Variants of a minibinder against a Campylobacter DUF4279 protein

The target was a DUF4279 domain-containing protein from Campylobacter, with this sequence: MKDNEVVLILSIESDRDLSETISSSGISTTKTWHKGDLKIKGSILKYKNFGFSIEEKFYDIPSAGDLIKKFLADINVARSIKLQSVKKLLRVVIYSNCSLPGLYYDTDLLRLLAGNNINLDNDVYFLDE

The starting design was an 84-residue minibinder: HRLERFKRLMERLFKKLVDLINRGLDPVETVLQILMIFKKHGVKQKFVERFEEIVARAEDGETTPAESMANFMKLLDDIAADLQ

This is the structural model for those sequences.
């Protein structure tokens, strides 16, 4: 039985095609899109820009802050990408049955996010059936 | 009871969705969650299509955050009436 599920999604968005950047960086992306691509299969919703995301799911997490540090460290390539005019977003999606992960974000993490110009968004959902 | 919980959940998700769009953030994860809940409750395809149109108009800047929220809440009222 899982106490919680945490989905980490790092998204990079740009007004320019990022295909060469992705290829040259060696980043293994979960999703890549071009302007005009459908956001969701069968939907009318389309991307108005270019981008890519890296997504991983985790279970029974005691600390979201520690998880984020490891996730960003494992990617490491974010520091190697010196992109201008890009939007960087880390989404932390939490689904909880009975206990939330700790949401303590220490100054090392905050400096890492700010130093790489990464916005953080928390989405917390209690599974209510 | 069950319908009231559905309405409260949907109102909360619509508020989150409007906030994301207003901030210029990609709403796709919240949209997927809403669509999953719609499927779970048997929401008819015509309402799903209305939902997606409201999202598209909001993302295109055709509606203000207040107008988008009003459109979502009217959709919710119509869904709730259909589910009764």
């Amino acid at each position: 039985m899982k106490d919680n599920e945490v989905v980490l999604i790092l998204s990079i968005e740009s007004d320019r095609d990022l295909s060469e950047t992705i290829s040259s960086s060696g980043i293994s992306t979960t999703k890549t899109w071009h302007k005009g691509d459908l956001k969701i299969k069968g939907s009318i919703l389309k991307y108005k820009n270019f981008g890519f995301s890296i997504e991983e799911k985790f279970y029974d997490i005691p600390s979201a802050g520690d998880l984020i540090k490891k996730f960003l460290a494992d990617i490491n390539v974010a520091r190697s990408i010196k992109l201008q005019s890009v939007k960087k977003l880390l989404r932390v999606v939490i689904y909880s049955n009975c206990s939330l992960p700790g949401l303590y974000y220490d100054t090392d993490l905050l400096r890492l996010l700010a130093g790489n110009n990464i916005n953080l968004d928390n989405d917390v959902y209690f599974l209510d059936e | 009871h069950r319908l009231e919980r559905f309405k409260r959940l949907m109102e909360r998700l619509f508020k989150k969705l409007v906030d994301l769009i207003n901030r210029g953030l990609d709403p796709v994860e919240t949209v997927l969650q809403i669509l999953m809940i719609f499927k779970k409750h048997g929401v008819k395809q015509k309402f799903v299509e209305r939902f997606e149109e409201i999202v598209a108009r909001a993302e295109d800047g055709e509606t203000t955050p207040a107008e988008s929220m009003a459109n979502f809440m009217k959709l919710l009222d119509d869904i709730a009436a259909d589910l009764q």

All structures and outcomes described here were predicted by computer, and none was measured in an experiment.

The first mutant, Glu52Thr in the binder's third helix, left predicted binding essentially unchanged. Glutamate had hydrogen-bonded to Ser43 and rested against Ile44 in a target loop. Threonine touched the target's Leu45 instead, while binder Glu53 and Ala56 picked up Ile44, perhaps making an even trade. The starting design remained the current lead.

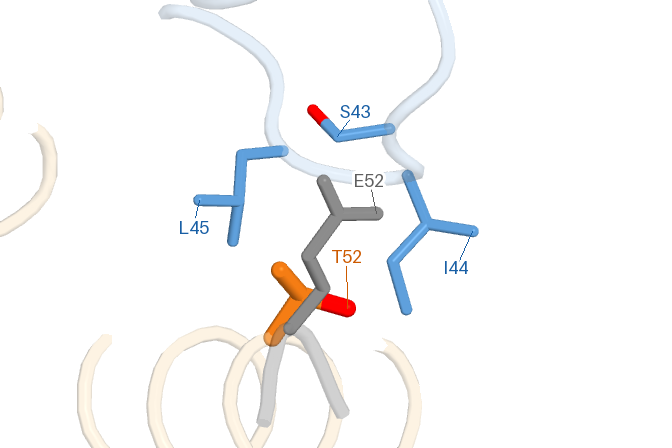
Glu52Thr beside target Ser43, Ile44 and Leu45, with the old side chain in gray, the new one in orange and target residues in blue. These views use one predicted model apiece and draw its polar contacts as dashes; the discussion ignores those that don't recur across predictions.

Gln33Phe/Glu52Tyr improved predicted binding. In the second helix, position 33 gave up a hydrogen bond to target Tyr125 but now lay against both that residue and Tyr95, an aromatic patch that plausibly suited a phenyl ring. Tyr52 leaned on target Ser43 and Leu45. Since the mutations came together, neither could take sole credit, and both were carried forward.

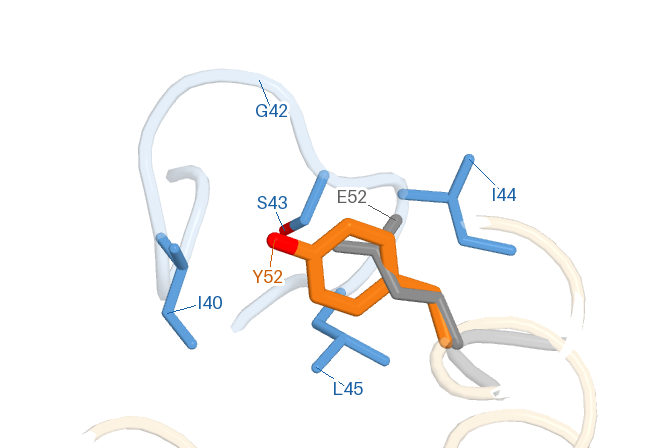
Glu52Tyr with target Ile40, Ser43, Ile44 and Leu45.

With Leu9Arg added in the first helix, the binder was predicted to bind more tightly. Leucine had only grazed Glu129 at the end of the target chain. Arginine formed a salt bridge with it and hydrogen-bonded to the target backbone at Phe126 and Glu129. Its reach and its several hydrogen-bond donors probably suited this acidic tail. This mutant became the current lead.

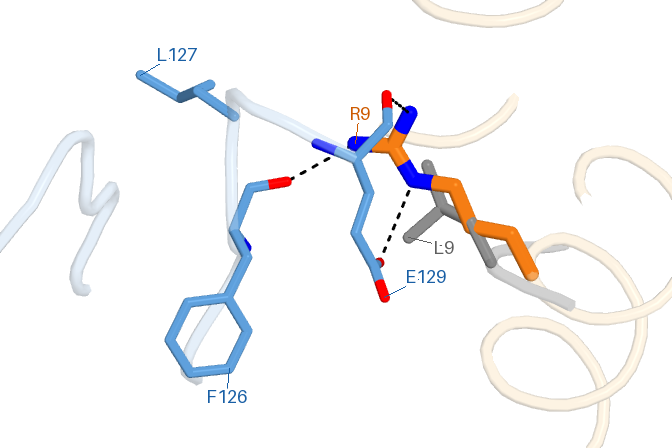
Leu9Arg with target Phe126, Leu127 and Glu129.

Phe33Asp ranked far worse than that lead. The ring had nestled against target Tyr95, Tyr125 and Leu127. Aspartate made a salt bridge to target Arg91 and a hydrogen bond to Tyr125, but it lost the packing and sat near the like charge of Asp123. Binder Arg9 also lost its backbone hydrogen bonds. The new polar contacts apparently could not make up for these losses.

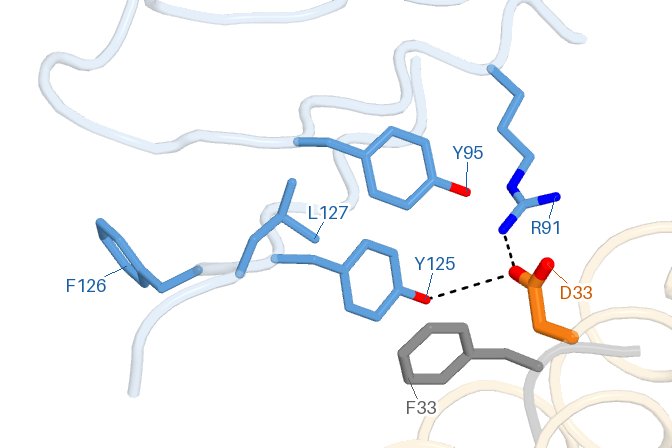
Phe33Asp with target Arg91, Tyr95, Tyr125 and Leu127.

For Glu29Tyr, in the second helix, predicted binding was weaker. A hydrogen bond to target Tyr95 gave way to packing against Ile9, Arg91 and Val93 on the target's strands. The added packing did not pay, possibly because an acidic side chain was better suited to the surroundings of Arg91.

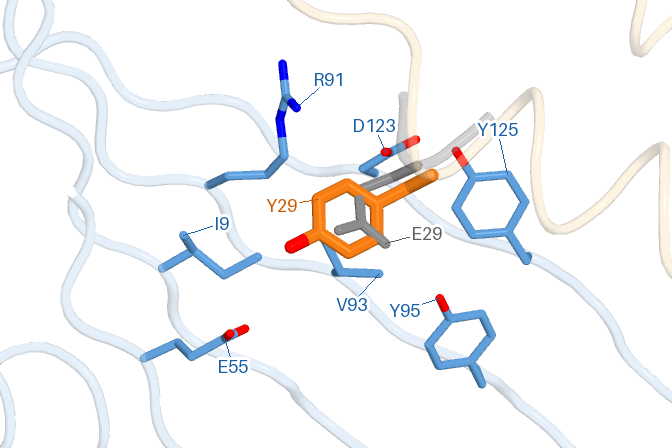
Glu29Tyr with target Ile9, Arg91, Val93 and Tyr95.

The double mutant Asp26Tyr/Glu59Thr reduced predicted binding. Asp26, in the loop before the binder's second helix, and Glu59, in its third helix, had each formed a salt bridge with target Lys39. Tyr26 lay against target Lys39 and Lys48, and both new residues made backbone hydrogen bonds, but both salt bridges were gone. Lost charge pairing was a likely cost, though it could not be divided between the mutations.

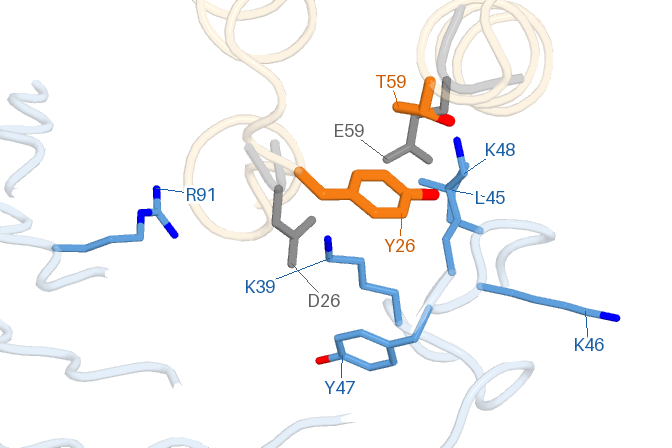
Asp26Tyr/Glu59Thr with target Lys39, Tyr47, Lys48 and Arg91.

Glu59Gln, tried alone, was predicted to be deleterious. Glutamine, similar in size but uncharged, lost the salt bridge and merely brushed target Lys39 and Leu45. This cleaner comparison suggested that the negative charge itself mattered at position 59.

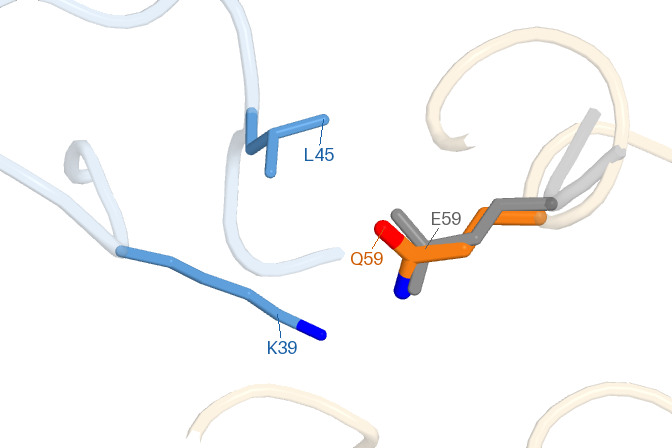
Glu59Gln with target Lys39 and Leu45.

Asp26Pro gave stronger predicted binding and joined the current lead. The loop residue exchanged its salt bridge to target Lys39 for packing against Leu89 and Arg91. Meanwhile, binder Glu29 left target Tyr95 to pair with Arg91, and binder Lys16 hydrogen-bonded to the backbone of target Val124. Proline may have helped both by fitting this surface and by stiffening the loop.

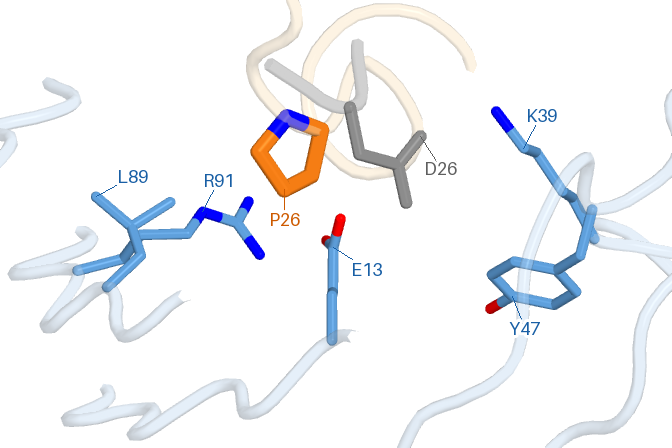
Asp26Pro with target Lys39, Leu89 and Arg91.

Phe33Val/Val55Tyr was predicted to bind much more weakly. Valine at 33 still touched target Tyr125 but no longer reached Tyr95 or Leu127. In the third helix, Tyr55 kept the contact with target Leu45 and added a hydrogen bond to Lys39. Given the aspartate result, losing Phe33 was the likelier cause, although the bulkier residue at 55 could have contributed.

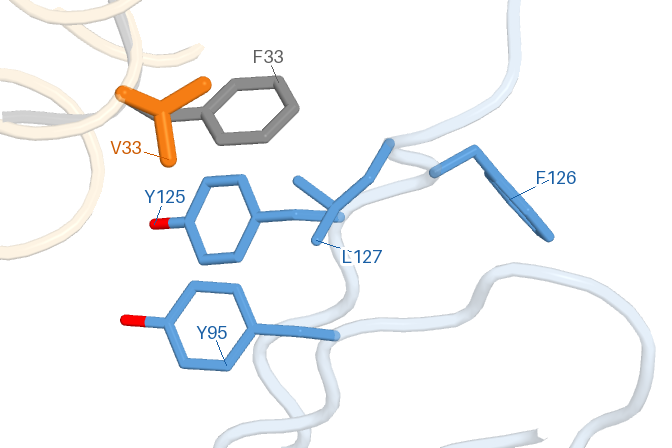
Phe33Val with target Tyr95, Tyr125 and Leu127.

The loop mutation Gly24Tyr ranked worse. A backbone hydrogen bond to target Lys87 was replaced by packing against the same residue, and binder Pro26 came away from target Leu89 and Arg91. Glycine permits backbone angles that other residues resist, so tyrosine may have reshaped the loop.

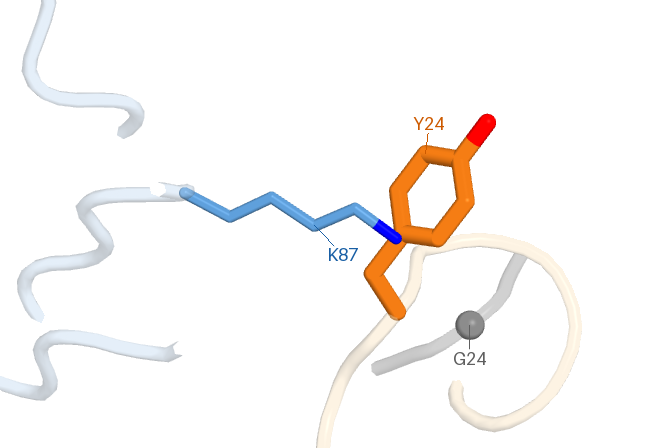
Gly24Tyr with target Lys87.

Leu20Arg, in the first helix, was predicted to be beneficial. Where leucine had scarcely reached target Asp121, arginine formed salt bridges with both Asp121 and Asp123. Pairing with this acidic strand seemed to outweigh the nearby positive charge of target Arg91, and the mutant became the current lead.

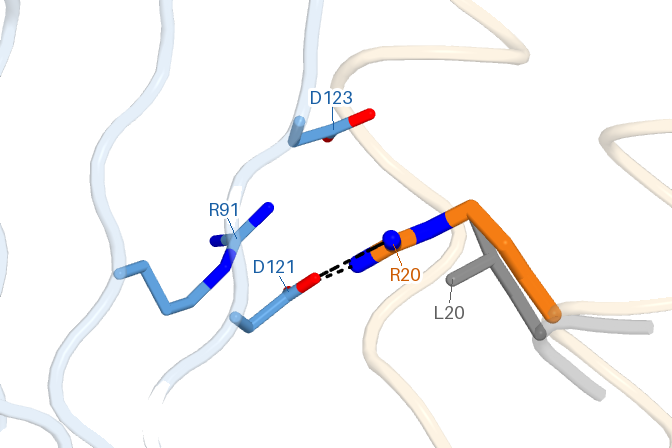
Leu20Arg with target Arg91, Asp121 and Asp123.

With Pro26Trp/Asp60Gln, predicted binding was reduced. Tryptophan left proline's spot on target Leu89 and Arg91 and lay against the target's Glu13, Trp33, Lys39 and Tyr47, hydrogen-bonding to Glu13. In the third helix, Gln60 lost the salt bridge that aspartate had made with target Lys48. Either change, or both, could have been responsible.

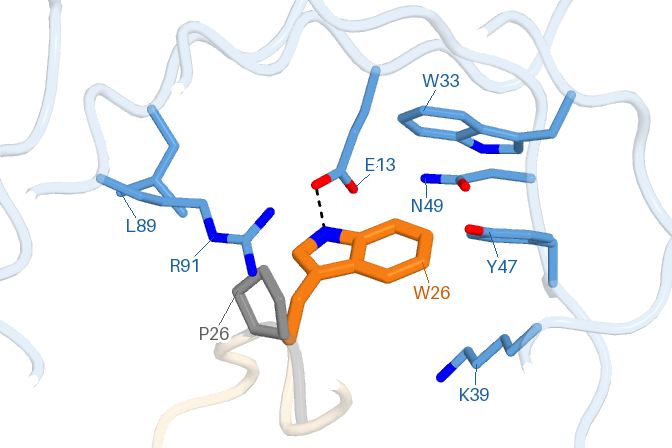
Pro26Trp with target Glu13, Trp33, Lys39, Tyr47, Leu89 and Arg91.

Leu32Met/Glu59Asn ranked worse than the current lead. Methionine in the second helix rested on target Ile40, as leucine had. Asparagine traded the salt bridge with target Lys39 for a backbone hydrogen bond to Lys48. This fitted the earlier signs that position 59 needed its charge, without excluding a cost from methionine.

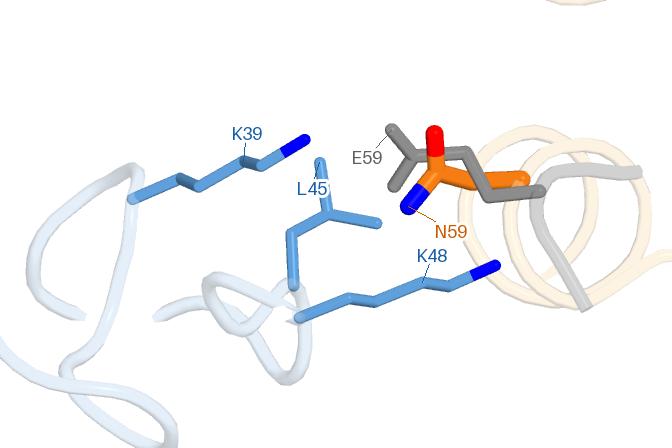
Glu59Asn with target Lys39, Leu45 and Lys48.

Arg9Lys/Pro26Lys greatly weakened predicted binding. Although still positive, Lys9 only rested against target Glu129, losing the salt bridge and the hydrogen bonds to the backbone of Phe126, Leu127 and Glu129. Lys26 paired with target Glu13 and still touched Arg91, but both it and binder Leu25 were now out of contact with target Leu89. Lysine did not reproduce arginine's network, though the loop change may have shared the blame.

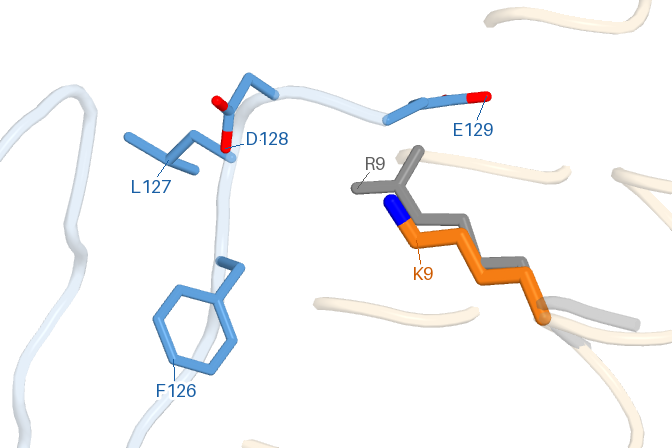
Arg9Lys with target Phe126, Leu127, Asp128 and Glu129.

His41Tyr was predicted to be neutral and was not kept. Neither side chain at this second-helix position made a lasting contact with the target, which probably explained the indifference.

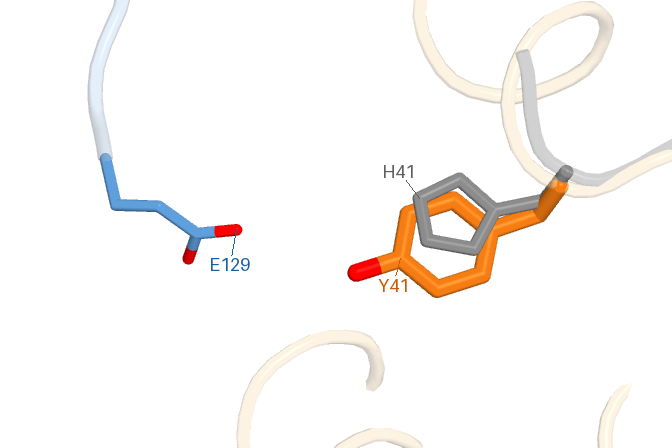
His41Tyr with target Glu129.

Val28Glu, early in the second helix, ranked about level with the current lead, which stayed as it was. Glutamate preserved valine's packing against target Lys39 and Ile40 and added a hydrogen bond to Tyr47. The cost of taking a charged group partly out of water may have offset that bond.

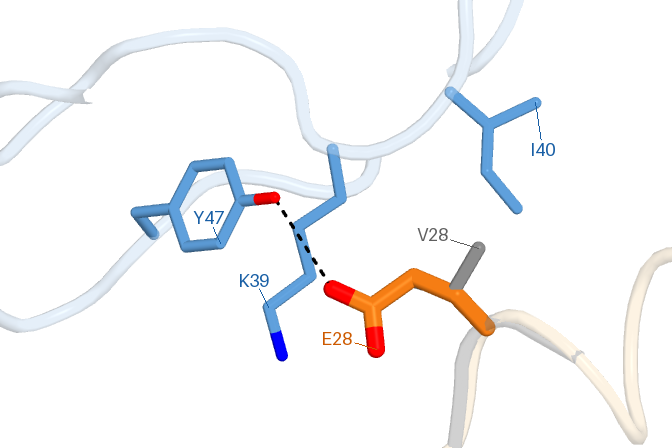
Val28Glu with target Lys39, Ile40 and Tyr47.

After Thr30Ile, in the same helix, predicted binding was about the same, and threonine was retained. Isoleucine kept the packing and the backbone hydrogen bond with target Tyr125 while losing the side-chain hydrogen bond, which suggested that the hydroxyl was dispensable.

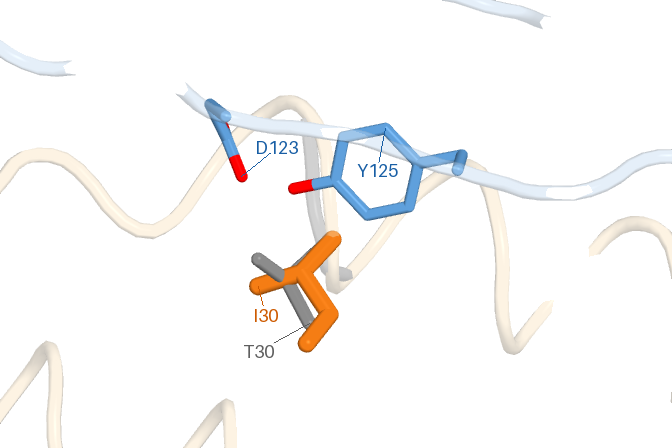
Thr30Ile with target Asp123 and Tyr125.

The best design overall carried Leu9Arg/Leu20Arg/Asp26Pro/Gln33Phe/Glu52Tyr. It ranked far better than the starting design, and its interface was predicted with confidence. Its sequence was: HRLERFKRRMERLFKKLVDRINRGLPPVETVLFILMIFKKHGVKQKFVERFYEIVARAEDGETTPAESMANFMKLLDDIAADLQ

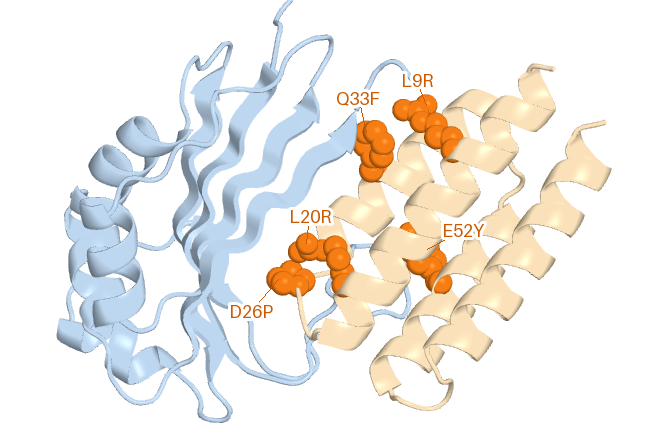
The whole final complex, with the target in pale blue, the binder in pale orange and the side chains that differ from the start as orange spheres.

Taken together, the predictions favored a hydrophobic center flanked by matched charges. In the center, they preferred phenylalanine at binder position 33, against target Tyr95, Tyr125 and Leu127, and proline at 26, against target Leu89 and Arg91. Binder Val31, Leu32, Tyr52, Val55 and Ala56 covered the target loop bearing Ile40, Ile44 and Leu45, although their separate contributions were not established. On one flank, arginines at 9 and 20 were favored for the target's acidic tail and its Asp121 and Asp123. Acidic residues were favored facing the target's basic ones, most clearly at binder position 59 opposite Lys39, and more tentatively at 29 and 60 opposite Arg91 and Lys48.

The predictions argued against a small or charged residue at 33, a neutral one at 59, and tyrosine at 24 or 29. Lysine at 9 and large residues at 26 also looked unfavorable, though only in double mutants. Positions 28, 30 and 41 tolerated the substitutions tried, and new contacts were no guarantee of stronger predicted binding when they displaced a salt bridge or a well-seated ring.